# A minibinder against a universal stress protein

The surface that the binder covers on its target, a universal stress protein, is formed by β-strands together with neighboring helices and loops. It mixes nonpolar side chains with charged and polar ones. The binder is a 94-residue minibinder.

Target sequence: MSYHHILVAVDLTKDSHKILERAVAIAERNDQAKISIMHTLEPLGFAYGGDIPMDLTSIQDQLDDHAKKRLADIAAPHIAEADQHVVVGMPDTEIHRFAEEHGVDLIVVGSHGRHGFALLLGSTSTGVLHGAQCDVLAVRVGKKGEKSDE

Starting binder: MDAVEILAELANISEERAEAAVELIAESDDPVILMLAPDGEIPKAPDPEMTRDEAREAFREYLEAEDYDADDVDINMLPGPDGGSFSMIFLAPR

Predicted complex (target, then binder):
């Protein structure tokens, strides 16, 4: 037995179920290791160049609420609400911060399904791999040439 | 040395972690990338004659004994989180 706390990082697409299912299987082989699941929302100020603060705060709250509902739908029945996290920030930064703060020893993320090592590592997966202080598993999602969900 | 011992030394991890990693990759139905965080600084190699190709061959022989197609496994090394160590990454395309 080597893993005790697994963090699953998802983008809330249909592929999120595959990533979670893989993490559940790993947890079962590791004496029912704890699973936390996370989605990171990009700050709206970043998307608009950071110049429009007031209206974006209300919209950001609505996006946060929507993401929490979507995450709960994906996580049920496997992950209790207390272990479901929606955070605002850059994905690799927030994933590493959570992992360090909560003693995560395995991070599970998705990668686009393409041939070759370089094609399996998207920009987010590469950032998570490069900065991690614990093991990282990148799981192939989607078919070759298939567009990811919105 | 067997594949588990070789992986443990190259990745600077315990044999327990190396065995779990080998099983995880061998049992995967889909291609995966597994990065193994070292347990500390990369130590001096206990066998200075060991090479990346020797590690691949030993790991390949282990997978064949477990009925996995070892020709589909690729071992790559990337810098660790601080840039001063390396992590082993496995691909198991199907």
């Amino acid at each position: 037995m080597s893993y005790h706390h697994i963090l699953v990082a998802v983008d809330l697409t249909k592929d999120s179920h595959k990533i979670l299912e893989r993490a559940v299987a790993i947890a079962e082989r590791n004496d029912q290791a704890k699973i936390s699941i996370m989605h990171t929302l990009e700050p709206l100020g970043f998307a608009y160049g950071g110049d429009i603060p007031m209206d974006l705060t209300s919209i950001q709250d609505q996006l946060d609420d929507h993401a929490k509902k979507r995450l709960a739908d994906i996580a049920a029945p496997h992950i209790a609400e207390a272990d479901q996290h929606v955070v605002v920030g850059m994905p690799d930064t927030e994933i590493h911060r959570f992992a360090e703060e909560h003693g995560v020893d395995l991070i599970v993320v998705g990668s686009h399904g393409r041939h070759g090592f370089a094609l399996l590592l998207g920009s987010t997966s590469t950032g998570v791999l490069h900065g991690a202080q614990c093991d990282v598993l990148a799981v192939r999602v989607g078919k070759k040439g298939e567009k990811s969900d919105e | 040395m067997d594949a588990v011992e070789i992986l443990a030394e190259l990745a600077n991890i315990s044999e327990e972690r190396a065995e779990a990693a080998v099983e995880l990759i061998a049992e995967s139905d889909d291609p995966v990338i597994l990065m193994l965080a070292p347990d500390g600084e990369i130590p001096k190699a206990p066998d200075p004659e060991m090479t990346r190709d020797e590690a691949r061959e030993a790991f390949r022989e282990y997978l064949e004994a477990e009925d996995y197609d070892a020709d589909d496994v690729d071992i790559n090394m990337l810098p660790g989180p601080d840039g001063g160590s390396f992590s082993m990454i496995f691909l198991a395309p199907r």

All structures and binding effects are computed, not measured, and may be mistaken. Each design adds mutations to the template, the best design up to that point. Residues belong to the binder unless assigned to the target.

## The second helix and the strands

The first design has serine in place of Glu16, in the second helix, and valine in place of Leu78, in the second strand. The starting binder has no reliable placement on the target, so neither position has assignable contacts. According to the prediction, the variant binds about as well as the template. It too lacks a defined pose and is set aside.

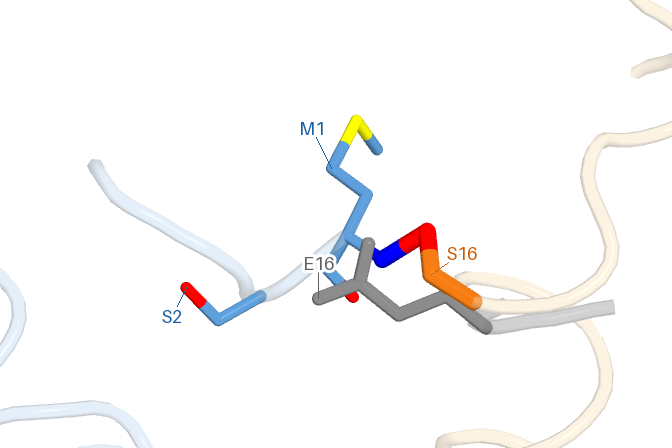
Serine (new side chain, orange) in place of Glu16 (old, gray), with target Met1 and Ser2 (blue). Throughout, dashed lines are the polar contacts of just the one model drawn; the discussion ignores those that don't recur across predictions.

Threonine in place of helical Arg17, phenylalanine in place of Leu78 and lysine in place of the loop residue Pro81 modify the same unplaced binder. The computed call is that binding is down, with no dependable structure to say why.

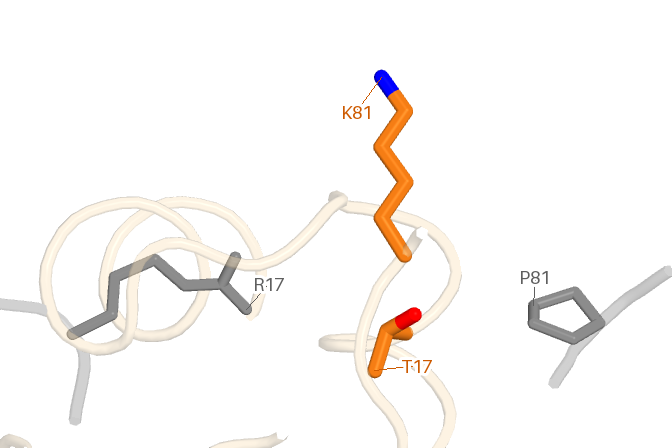
Lysine in place of Pro81 and threonine in place of Arg17, the old binder overlaid on the new pose, with no target residue near enough to draw.

Next come glutamine in place of Met35, in the first strand, and lysine in place of Phe86, in a loop, again without known prior contacts. This variant is a stronger predicted binder and becomes the template. A pose emerges: the Gln35 backbone pairs with target Val136, while its side chain lies against target Leu129 and hydrogen-bonds to that residue's backbone. Lys86 only grazes target His130 through Ala132. The amide may fix the strand's register, although either mutation could be responsible.

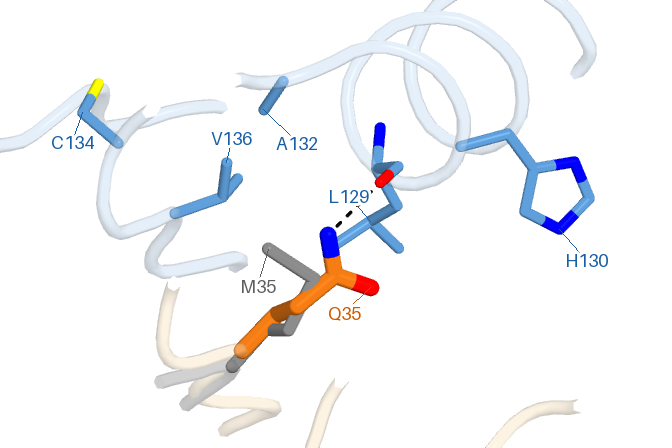
Glutamine in place of Met35, with target Leu129, His130 and Val136.

Isoleucine in place of Ala20 and arginine in place of Leu36 alter marginal contacts, the former with target Met1, the latter with target Tyr3 and Asp135. The pair is predicted to be highly unfavorable for binding. The pose is lost, perhaps because larger side chains crowd the helix and strand away from the target.

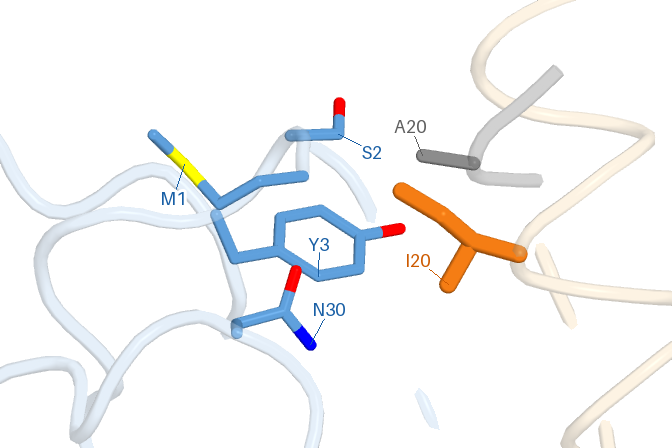
Isoleucine in place of Ala20, with target Met1, Ser2, Tyr3 and Asn30.

## The first strand and nearby loops

Asparagine in place of Asp30 accompanies arginine in place of the lightly engaged Lys86. Asp30 forms a salt bridge with target Lys18 and rests against target Arg140. The expectation is that binding is essentially unchanged, and the template stays. Asn30 only brushes target Arg140, but Pro31 now lies against it, and Arg86 hydrogen-bonds to the backbone of target Ala132. Gains and losses may cancel.

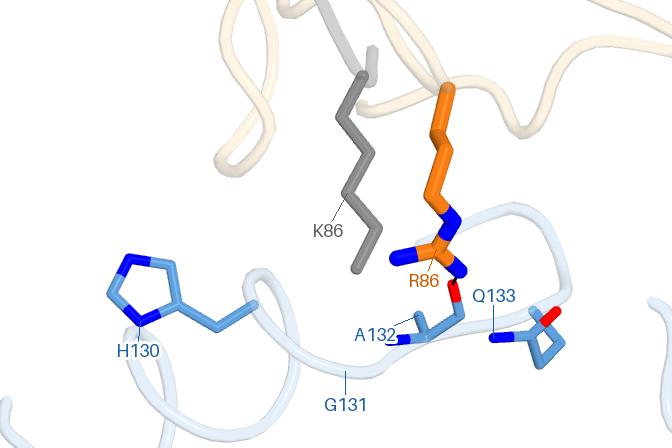
Arginine in place of Lys86, with target His130 through Gln133.

Glutamate in place of Pro31, which skims target Leu119 and Arg140, is combined with arginine in place of Ala92, a third-strand residue without steady contact. The prediction has this variant binding better, and both mutations are kept. Glu31 engages target Arg140 through a backbone hydrogen bond and a salt bridge, while Arg92 remains uninvolved. Elsewhere, Asp74 pairs with target Arg114. Proline lacks a backbone NH, so its replacement plausibly extends the strand pairing.

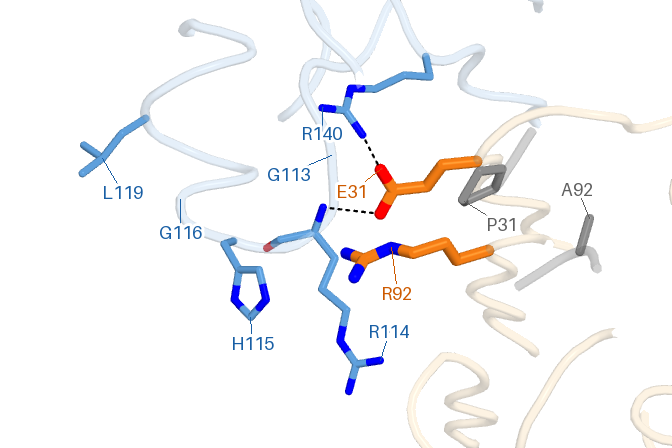
Glutamate in place of Pro31 and arginine in place of Ala92, with target Gly113, Arg114 and Arg140.

Within the first strand, phenylalanine stands in place of Ile33 and alanine in place of Leu34. Ile33 meets target Ala138 through packing and backbone pairing, and Leu34 lies against target Leu137. The modelled call is that binding is sharply down. No reliable pose remains, suggesting that the strand tolerates either the bulky ring or the lost nonpolar contact poorly.

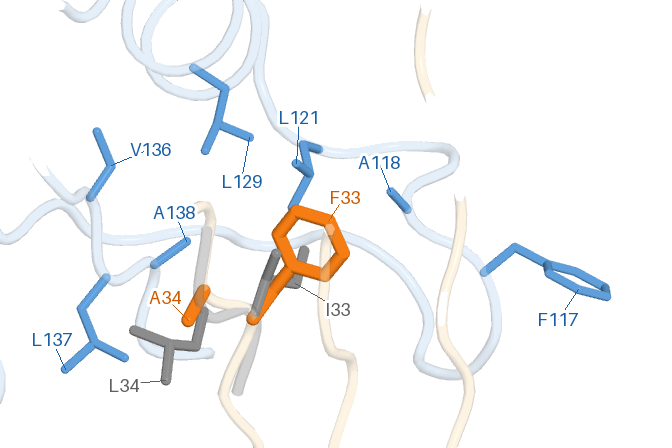
Phenylalanine in place of Ile33 and alanine in place of Leu34, with target Phe117, Leu137 and Ala138.

Tyrosine in place of Arg17 and alanine in place of Gln35 change the partners of target Asp135 and Leu129, respectively. The variant is predicted to be a far weaker binder. It cannot be placed reliably, possibly because tyrosine cannot form the salt bridge and alanine cannot supply the side-chain hydrogen bond.

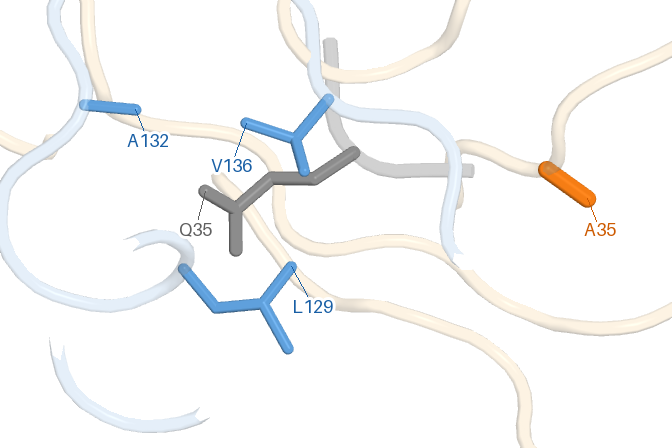
Alanine in place of Gln35, overlaid on the earlier pose, with target Leu129, Ala132 and Val136.

## The helical contact and the adjoining sheet

Aspartate in place of Glu23, isoleucine in place of Leu24 and arginine in place of Met88 arrive together. Of the old residues only Leu24 has steady contacts, with target Tyr3, Arg22 and Ile26. The combination is computed to be favorable and becomes the template. Asp23 forms a salt bridge with target Arg29, Ile24 additionally reaches target Leu137, and Arg88 grazes target Leu129. Charge pairing and fuller nonpolar packing may outweigh the loss of contacts with target Arg114.

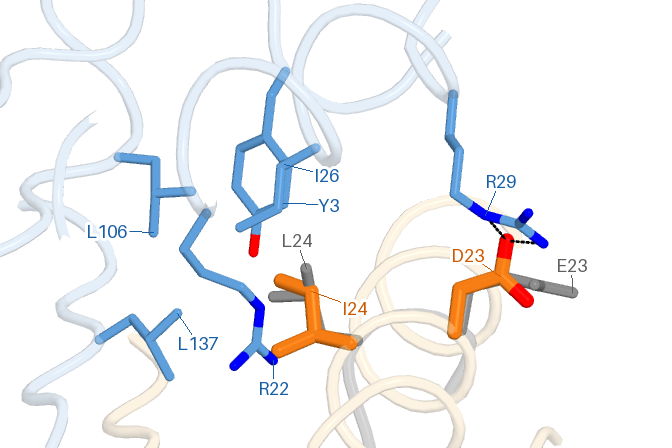
Isoleucine in place of Leu24 and aspartate in place of Glu23, with target Tyr3, Ile26, Arg29 and Leu137.

Another design has aspartate in place of Leu36, serine in place of Asp82 and lysine in place of Phe90. Leu36 rests on target Asp135, Asp82 hydrogen-bonds to target Gln133, and Phe90 has no lasting partner. These mutations are expected to weaken binding greatly. The pose becomes undefined; repulsion between Asp36 and target Asp135 is one possible cause.

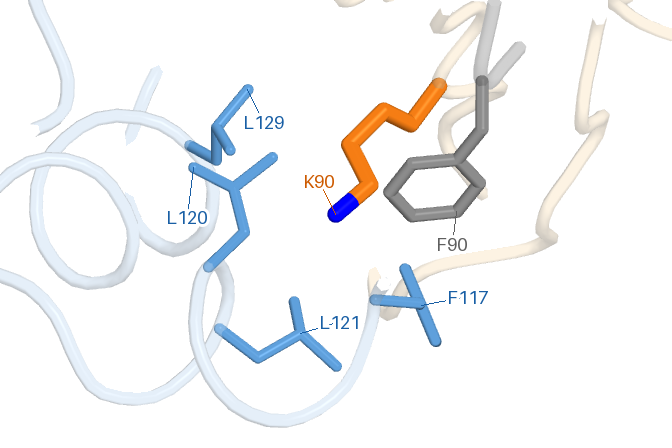
Lysine in place of Phe90, overlaid on the earlier pose, with target Phe117, Leu120, Leu121 and Leu129.

Glutamate in place of Asp23, serine in place of Ala37 and tyrosine in place of Lys86 affect contacts with target Arg29, target Cys134 and Asp135, and the target backbone around His130, respectively. According to the prediction, binding hardly differs, so the template stands. Glu23 keeps the salt bridge, Ser37 adds a hydrogen bond to the backbone of target Cys134, and Tyr86 packs and hydrogen-bonds at target Ala132. The exchanges appear roughly equivalent.

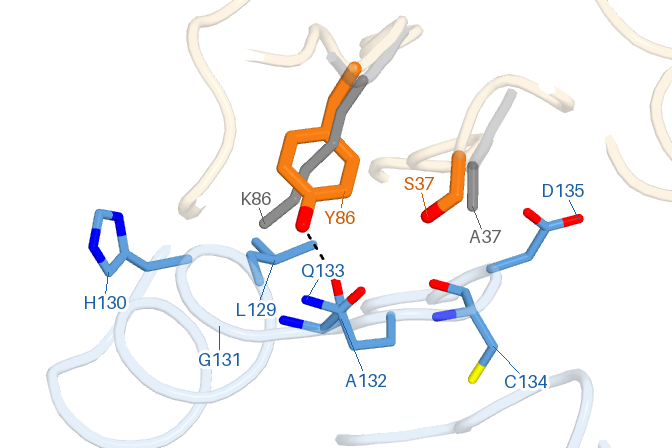
Serine in place of Ala37 and tyrosine in place of Lys86, with target Ala132, Cys134 and Asp135.

Phenylalanine in place of Asp23, the partner of target Arg29, comes with isoleucine in place of Val32, which sits against target Leu137 and Val139. Here predicted binding is far down, and no trustworthy pose survives. Phenylalanine cannot pair with a charge, and isoleucine may overfill a snug site.

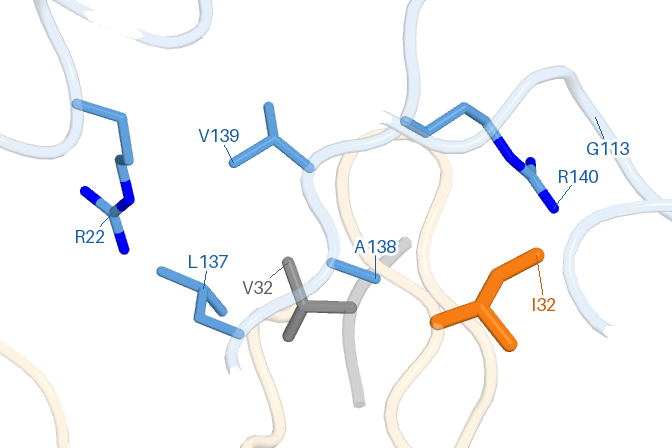
Isoleucine in place of Val32, with target Arg22, Leu137 and Val139.

Aspartate in place of Glu27 shortens a helical side chain that touches target Arg29 and pairs with its charge; alanine in place of Pro46 alters a loop position without steady contact. The variant is modelled as a stronger binder and is carried forward. Asp27 retains the salt bridge, and Ile33 gains contact with target Phe117. The shorter acid may seat the binder better, though an indirect effect of Ala46 is possible.

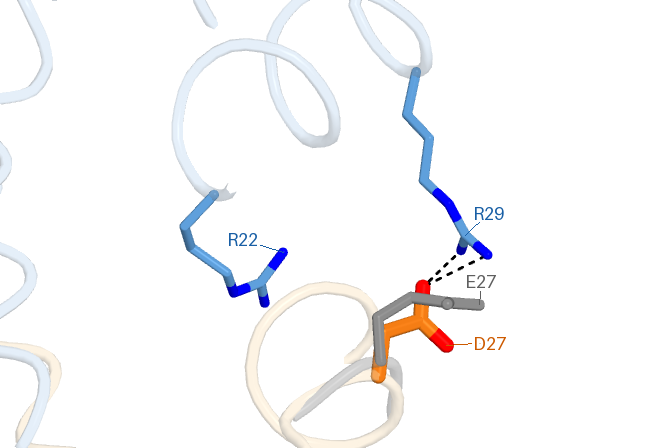
Aspartate in place of Glu27, with target Arg22 and Arg29.

## The periphery and the center of the interface

Arginine in place of Ala58, in the third helix, and valine in place of Ser87, in a loop, change residues that do not consistently touch the target. The pair is strongly unfavorable for predicted binding, and the pose is lost. Contacts do not explain this; the binder's own fold may be disturbed.

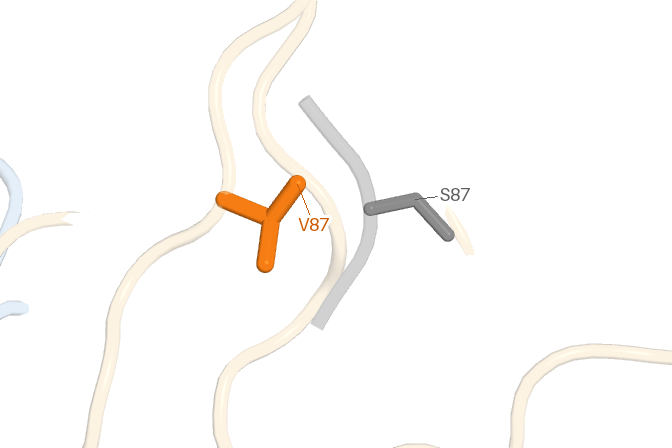
Valine in place of Ser87, overlaid on the earlier pose, with no target residue near enough to draw.

Glycine in place of Asp23 is joined by leucine in place of Val32 and lysine in place of Leu36. In this template Asp23 only brushes target Arg29, Val32 meets target Leu137 and Val139, and Leu36 meets target Asp135. The expectation is much weaker binding. The binder shifts, and although the Gly23 backbone hydrogen-bonds to target Arg29, Leu32 loses target Val139 and Lys36 finds no steady partner. Poorer strand packing or a helix loosened by glycine could be responsible.

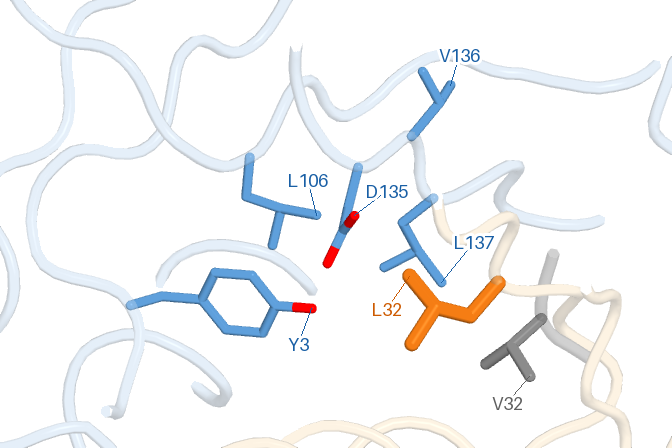
Leucine in place of Val32, the old binder overlaid on the new pose, with target Tyr3, Leu106 and Leu137.

Leucine in place of Ile24, glutamine in place of Asp27 and methionine in place of Leu34 change the nonpolar residues at 24 and 34 that meet target Leu137, and the acid paired with target Arg29. By the prediction, this variant binds far worse. Leu24 loses target Tyr3 and Arg22, Gln27 trades the salt bridge for a hydrogen bond, and Met34 merely skims target Leu137. Looser packing and lost charge probably compound each other.

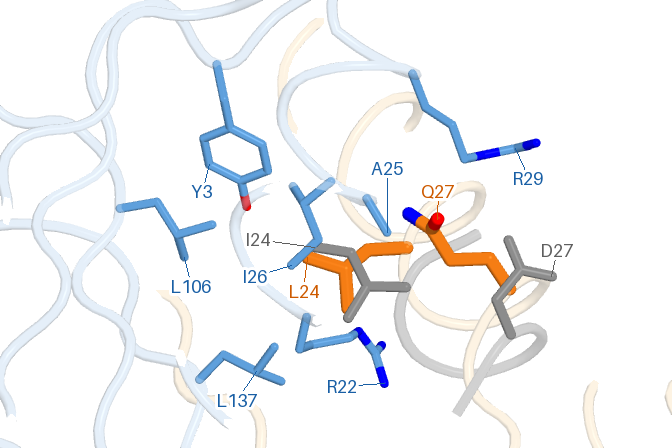
Leucine in place of Ile24 and glutamine in place of Asp27, with target Tyr3, Ile26, Arg29 and Leu137.

Valine in place of Ile24, aspartate in place of Glu31 and tyrosine in place of Phe90 follow. Ile24 contacts target Tyr3, Arg22, Ile26 and Leu137, Glu31 engages target Phe117 and Arg140, and Phe90 has no steady partner. The computed call is that binding is down. Val24 keeps its packing but loses the backbone hydrogen bond to target Arg22, Asp31 loses target Phe117 and the salt bridge, and Tyr90 stays unengaged. The shortened side chains may lack reach.

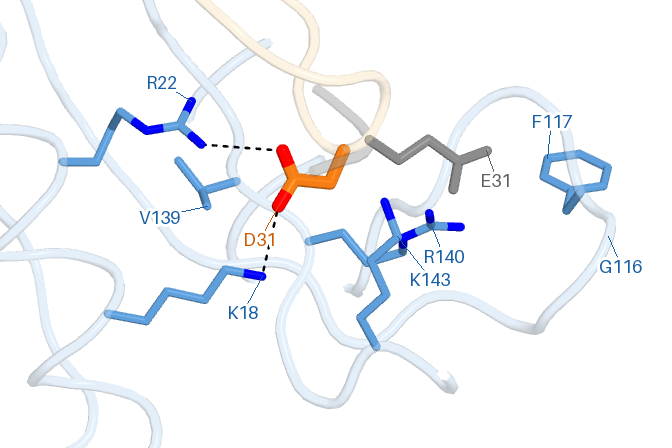
Aspartate in place of Glu31, with target Phe117, Val139 and Arg140.

Isoleucine in place of Leu7, in the first helix, accompanies leucine in place of Ile33 and valine in place of Ala37. Leu7 has no steady contact, Ile33 lies against target Phe117, Leu121 and Leu129, and Ala37 against target Cys134. The variant is a stronger predicted binder and is adopted. Leu33 turns to target Leu119 and Val37 adds target Gln133, both keeping their backbone hydrogen bonds, while Ile7 remains uninvolved. Arg88 bonds to the backbone of target Ala132 as Lys86 releases target Leu129 and His130. A closer fit along the strand is plausible, but no mutation is isolated.

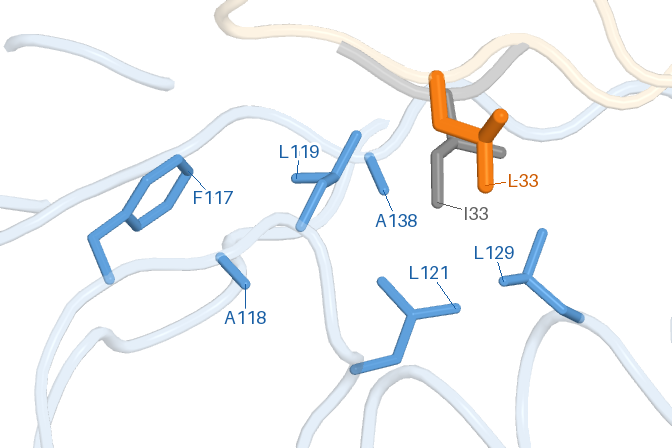
Leucine in place of Ile33, with target Phe117, Leu119, Leu129 and Ala138.

## The interface as a whole

This last design is the best overall, with far better predicted binding than the start and a confidently modelled interface.

Final binder: MDAVEIIAELANISEERAEAAVDIIADSDDEVLLQLVPDGEIPKAADPEMTRDEAREAFREYLEAEDYDADDVDINMLPGPDGGSKSRIFLRPR

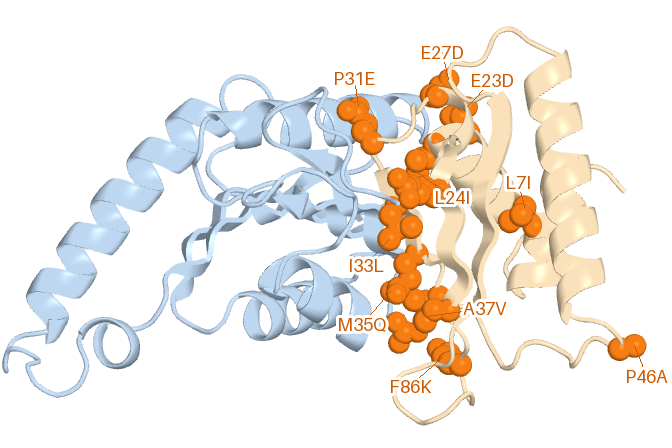
The final complex, target in pale blue and binder in pale orange, with side chains that differ from the start as orange spheres.

The predictions favor a strand whose backbone pairs with target Arg140, Ala138 and Val136 through positions 31, 33 and 35. Along it they prefer glutamate at 31, glutamine at 35 to reach the backbone of target Leu129, and aliphatic side chains elsewhere: valine at 32 and 37, and leucine at 33, 34 and 36. In the second helix they favor isoleucine at 24 against target Ile26 and Leu137, acids at 23 and 27 facing target Arg29, and arginine at 17 opposite target Asp135. Position 86 accepts lysine, arginine or tyrosine.

Because mutations come in groups, the cautions are inferences. The predictions disfavor designs that remove these helical charges, enlarge residue 20 or 32, put an aromatic ring at 33, shorten Glu31, Leu34 or Gln35, or place a charge of either sign at 36.